# Designing a nanobody for an HSF-type DNA-binding domain

The target is a Brassicaceae protein with a DNA-binding domain of the heat shock factor (HSF) type. The site is mostly helical, mixing aromatic, aliphatic and charged side chains, and includes a loop and the chain's N-terminus.

Target sequence: MLQFNSDLYGVLEDPSLESIISWSKSNKSFVIWDPKELIDRGILAQYCYQDLPMLFRFLRLHGFTKVKGSRHLEFGHKKYFARGHPELMEKLQLEVAEKIKKKA

Starting nanobody: DVQLVESGGGLVHPGGSLRLSCAASGRTESIYNMGWFRQAPGKDREFVAAIFWDDGATYYADSVQGRFTISRDNDKNSVYLQMNSLKPEDTAVYYCAARTLEVLGNYPLYADYWGRGTQVTVSS

Residues are numbered sequentially, without an antibody numbering scheme. All structures and binding effects here are computed, and none is measured. Each design is built on the best so far, the working design, and compared with it.

## CDR3 and the target's aromatic residues

What happens when the binder's Tyr110 is changed to His?

It is predicted to bind far worse. Tyr110 lies against the target's Phe58, Leu61 and His62 and hydrogen-bonds to His62. The smaller, more polar ring may fill this space poorly, but no reliable complex emerges to show it.

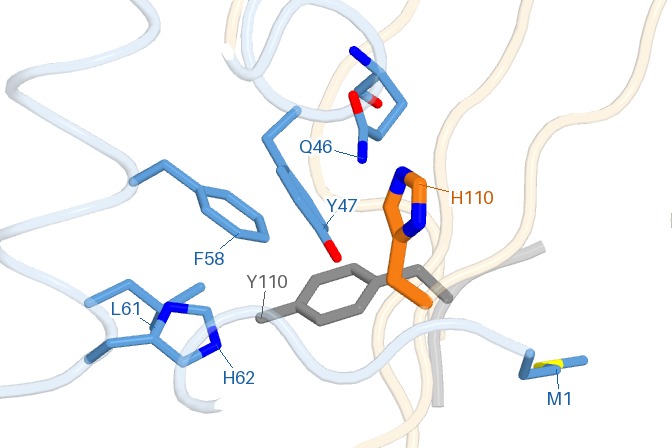
Tyr110 to His near the target's Phe58, Leu61 and His62, with the old side chain gray, the new one orange and target residues blue. The close-ups each come from a single predicted structure, whose polar contacts are dashed; the description keeps to bonds found in a majority of the models.

How does Arg99 to Lys fare?

The predicted effect is positive, and this becomes the working design. Arg99 hydrogen-bonds to the target's backbone at Gln46 and Tyr47 and touches Tyr47 and Tyr49. Lys loses only the Tyr47 hydrogen bond and reaches the target's Phe58, as the binder's Tyr32 and Phe52 now do. Its slimmer tip may let these rings settle together.

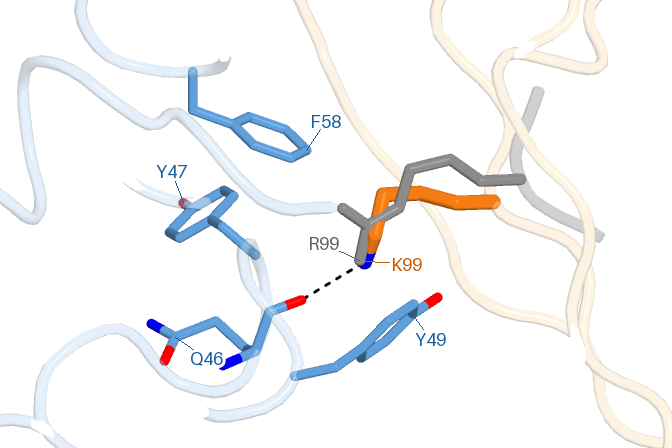
Arg99 to Lys beside the target's Gln46, Tyr47, Tyr49 and Phe58.

## Around Arg57 and the neighboring surfaces

What comes of pairing Asp54 to Gln with Asn106 to Gly?

The pair is expected to enhance affinity, and both substitutions are carried forward. In CDR2, Gln54 trades a salt bridge with the target's Arg57 for contact with Leu61 and Lys103. In CDR3, Gly106 gives up most of Asn's contact with the target's Leu94. New hydrophobic contacts by the binder's Tyr32 and Leu101 may offset these and other losses, though neither substitution can be credited alone.

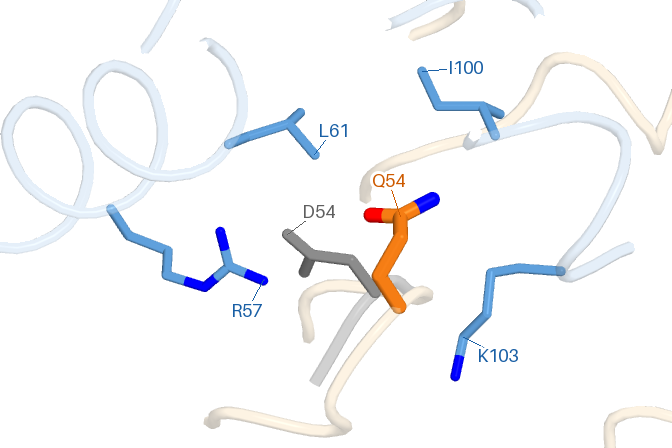
Asp54 to Gln near the target's Arg57, Leu61 and Lys103, with the old binder laid onto the new pose.

What about Asp55 to Glu with Leu109 to Asp?

This design is predicted to be strongly deleterious and has no dependable pose. Asp55 forms salt bridges with the target's Arg57 and Arg60, while Leu109 rests on its Met1 and Gln3. Glu lengthens the charged side chain, and Asp puts a charge into a hydrophobic contact. Either could be responsible.

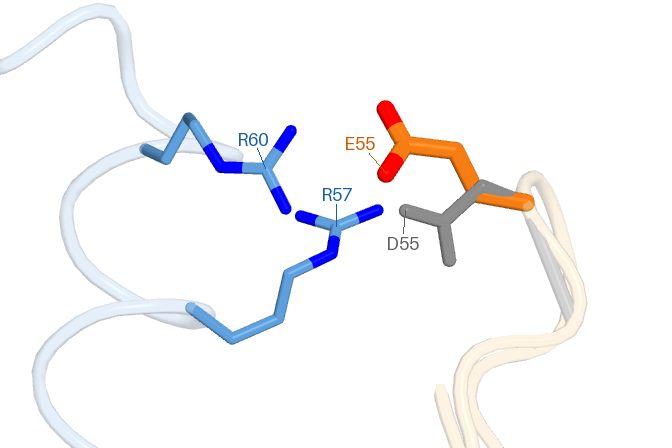
Asp55 to Glu by the target's Arg57 and Arg60, with the variant laid onto the earlier pose.

What does Tyr32 to Gln do in CDR1?

It is predicted to diminish binding. Tyr32 spans the target's Phe58, Leu61 and Ile100, whereas Gln reaches only Phe58. A broad ring probably covers this hydrophobic patch better than a narrow amide.

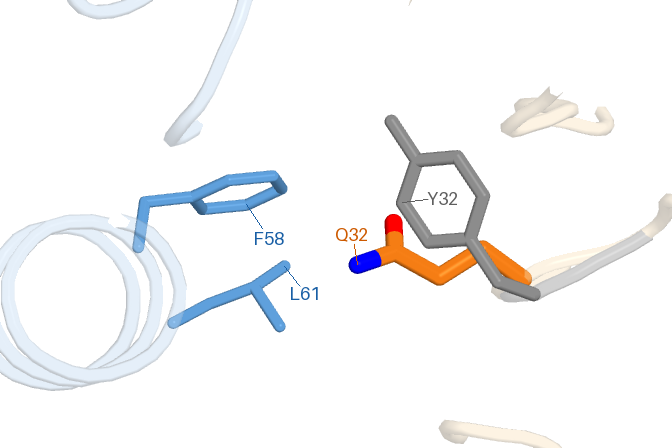
Tyr32 to Gln beside the target's Phe58 and Leu61, with the old binder laid onto the new pose.

How do Ala57 to Gln and Pro108 to Tyr work together?

They are expected to reduce affinity sharply. The binder's residue 57 only grazes the target's Arg57 either way. Pro108 sits against the target's Gln93 and Leu94; Tyr keeps only Gln93, and the binder's Tyr110 loses its hold on that residue. Proline may shape CDR3 for this surface, although its substitution is not isolated.

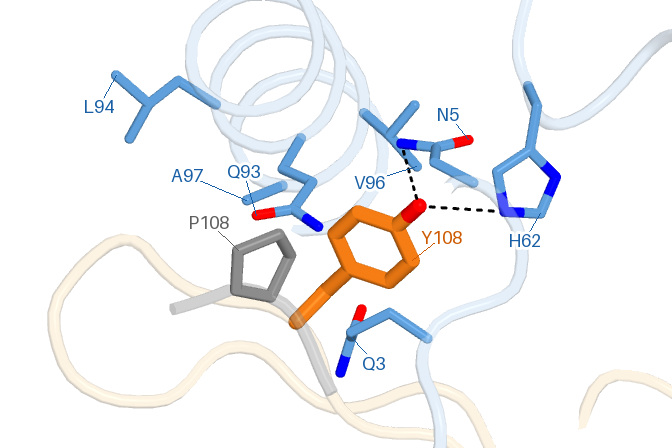
Pro108 to Tyr near the target's Gln93, Leu94 and Val96.

What does Leu109 to Asp do by itself?

The predicted effect is strongly negative. Leu's contacts with the target's Met1 and Gln3 disappear, and Asp finds no lasting partner. A short, charged side chain probably prefers water to methionine. This substitution could by itself account for the earlier result with Glu55.

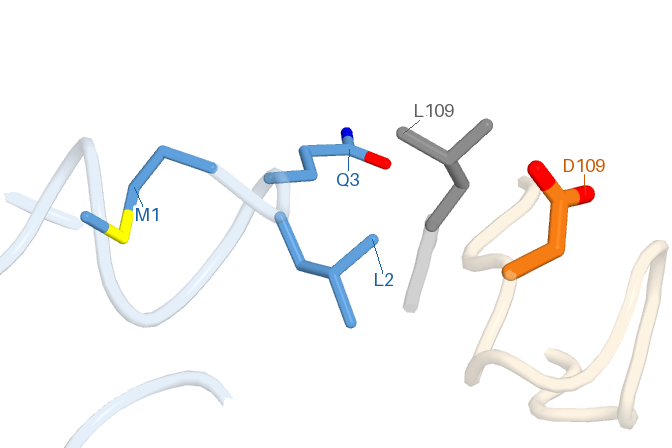
Leu109 to Asp beside the target's Met1, Leu2 and Gln3.

## The Tyr110 pocket and CDR2

What follows from Asp55 to Glu with Tyr110 to Phe?

The design is predicted to bind much worse, with no trustworthy pose. In the working design, Tyr110 nestles among the target's Leu2, Phe4, Tyr47, Phe58, His62 and Gln93. It hydrogen-bonds to the last two, and its backbone pairs with that of Leu2. Phe lacks the hydroxyl for side-chain hydrogen bonds, but Glu55 might equally disturb the salt bridges to the target's arginines.

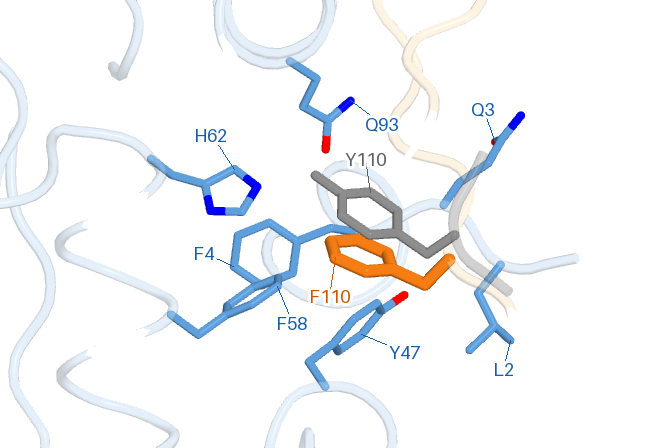
Tyr110 to Phe among the target's Phe4, Tyr47, His62 and Gln93, with the variant laid onto the earlier pose.

And Phe52 to Asn with Tyr110 to His?

A large loss of affinity is expected, and the complex cannot be placed reliably. Phe52 covers the target's Met54, Arg57 and Phe58, a surface that small, polar Asn probably suits poorly. The ring at 110 shrinks too, so the cause remains open.

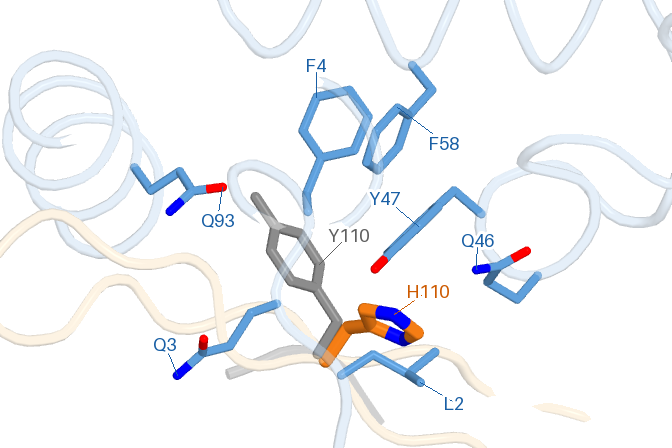
Tyr110 to His near the target's Phe4, Tyr47 and Phe58, with the variant laid onto the earlier pose.

Where does Ala50 to Ile with Tyr110 to Val lead?

This pair is predicted to diminish binding greatly, again without a credible pose. Ala50 fits against the target's Tyr49 and Met54, where Ile may be too bulky. Val110 offers neither a ring nor a polar group to its pocket. Either change could matter.

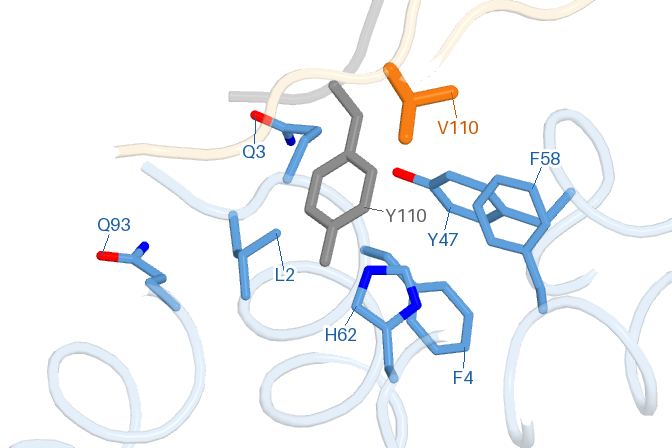
Tyr110 to Val among the target's Phe4, Tyr47, Phe58 and His62.

## The rim and the central helix

What is the effect of Trp53 to Leu with Ala111 to Gly?

The pair is predicted to boost binding and joins the working design. Neither Trp nor Leu at 53 holds a steady contact. Gly111 nearly loses Ala's contact with the target's Met1, which the binder's Glu102 now touches. These small shifts do not clearly explain the gain.

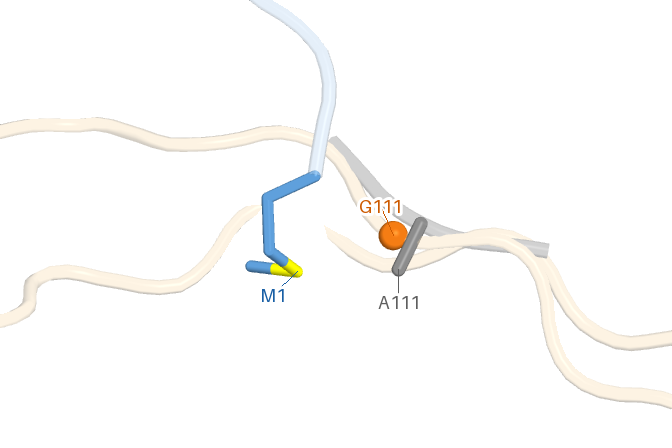
Ala111 to Gly beside the target's Met1.

How about Tyr32 to Lys with Asp112 to Tyr?

The predicted effect is heavily negative, and no reliable pose is found. Lys32 replaces the ring over the target's Phe58, Leu61 and Ile100 with a flexible, charged chain. Asp112 only brushes the target's Leu2 and Gln46, where Tyr adds bulk. Losing Tyr32's ring is a plausible cause, given the Gln result, but is not isolated here.

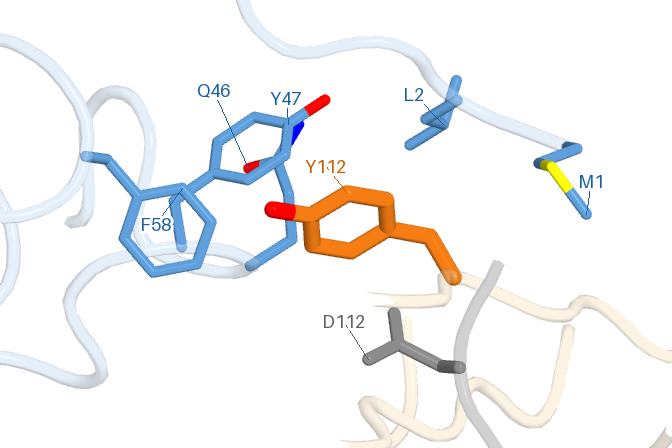
Asp112 to Tyr near the target's Leu2, Gln46 and Tyr47.

What do Tyr59 to Leu and Lys99 to Gln bring?

They are expected to reduce affinity. Tyr59 lies across the target's Pro53, Met54 and Arg57; Leu keeps Met54 but exchanges the others for Asp51. Gln99 preserves Lys's hydrogen bond to the target's Gln46 backbone and its contact with Tyr49, so the contacts point more toward position 59.

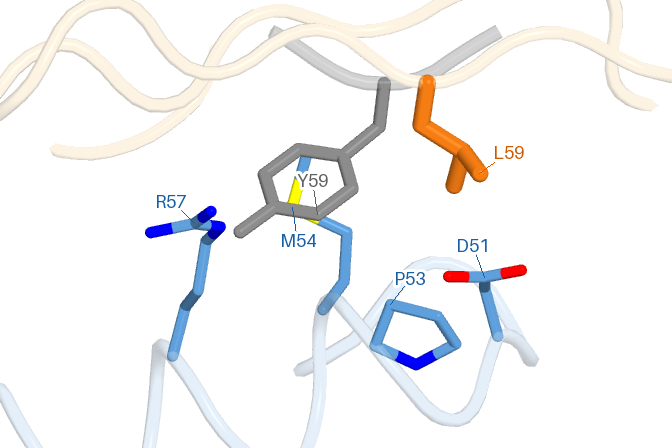
Tyr59 to Leu by the target's Asp51, Pro53, Met54 and Arg57.

## The aromatic side chains of CDR2 and CDR3

How does Tyr110 to His fare in the current working design?

It is predicted to be roughly neutral and is not adopted. His keeps the hydrogen bonds to the target's Leu2, His62 and Gln93 and most of the packing, though not with Phe4. A polar ring can apparently serve here, so its large predicted penalty in the starting design seems to depend on the surrounding sequence.

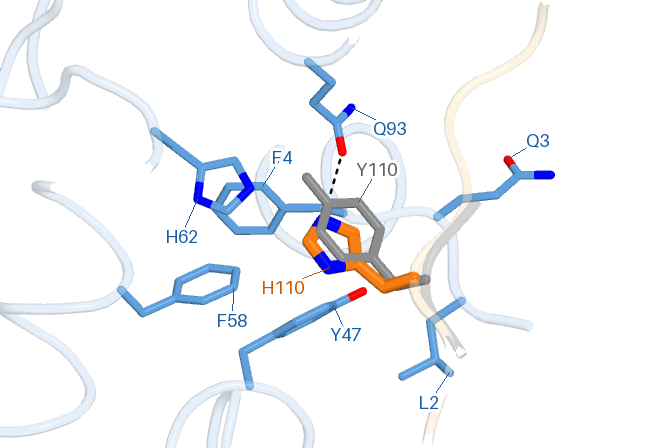
Tyr110 to His among the target's Leu2, Phe58, His62 and Gln93.

What about Phe52 to Trp with Tyr107 to Leu?

Predicted binding is about unchanged, and the working design stays. Trp52 retains the target's Met54 and Arg57 and adds Phe58, suggesting room for a larger ring. Residue 107 makes only glancing contact, near the target's Glu90, as either Tyr or Leu.

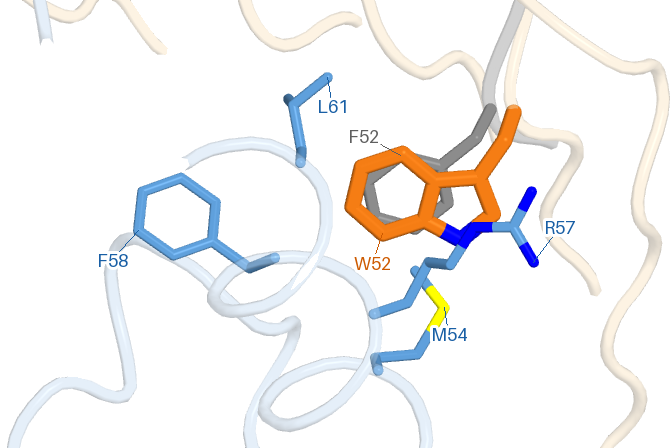
Phe52 to Trp against the target's Met54, Arg57 and Phe58.

What does Tyr59 to Leu do alone?

It is predicted to bind worse. Leu again touches the target's Asp51 and Met54 while losing Pro53 and Arg57, so this substitution could explain the loss seen with Gln99. A flat ring probably lies along proline and arginine better than a short, branched chain.

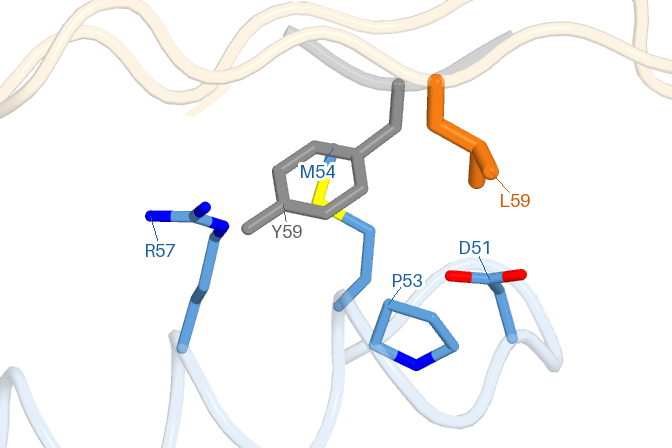
Tyr59 to Leu near the target's Pro53, Met54 and Arg57.

What happens with Phe52 to Lys?

It is predicted to be severely deleterious, leaving no dependable pose. Lys removes the ring from the target's Met54 and Arg57 and probably brings a positive charge close to that arginine.

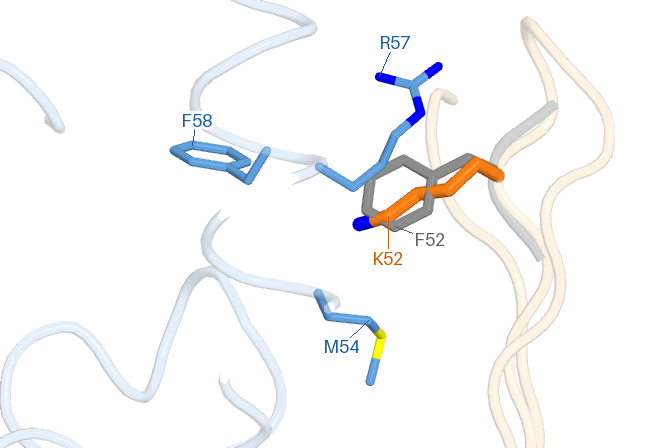
Phe52 to Lys by the target's Met54, Arg57 and Phe58, with the variant laid onto the earlier pose.

## The whole interface

The best design carries Trp53 to Leu, Asp54 to Gln, Arg99 to Lys, Asn106 to Gly and Ala111 to Gly. It is predicted to bind far better than the starting nanobody, with a confidently modelled interface.

Final sequence: DVQLVESGGGLVHPGGSLRLSCAASGRTESIYNMGWFRQAPGKDREFVAAIFLQDGATYYADSVQGRFTISRDNDKNSVYLQMNSLKPEDTAVYYCAAKTLEVLGGYPLYGDYWGRGTQVTVSS

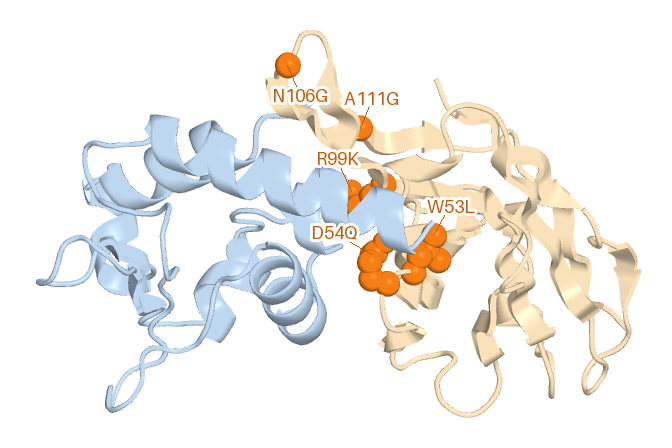
The final complex, with the target pale blue, the binder pale orange and side chains that differ from the start as orange spheres.

The predictions favor aromatic rings on the binder: Tyr32 over the target's Phe58, Leu61 and Ile100, Phe or perhaps Trp at 52 over Met54 and Arg57, and Tyr59 along Pro53 and Arg57. Position 110 suits a ring that can hydrogen-bond to the target's His62 and Gln93, with Tyr safer than His. Lys is favored over Arg at 99, facing the target's Gln46 backbone, and hydrophobic Leu109 over Asp against its Met1.

The binder's Asp55, Pro108 and Ala50 seem worth keeping, though each is changed only within a pair. Positions 53, 54, 106 and 111 accept substitution in the combinations tried. Above all, the predictions argue against removing the rings at 32, 52 and 59, or placing a positive charge at 52 or a negative one at 109.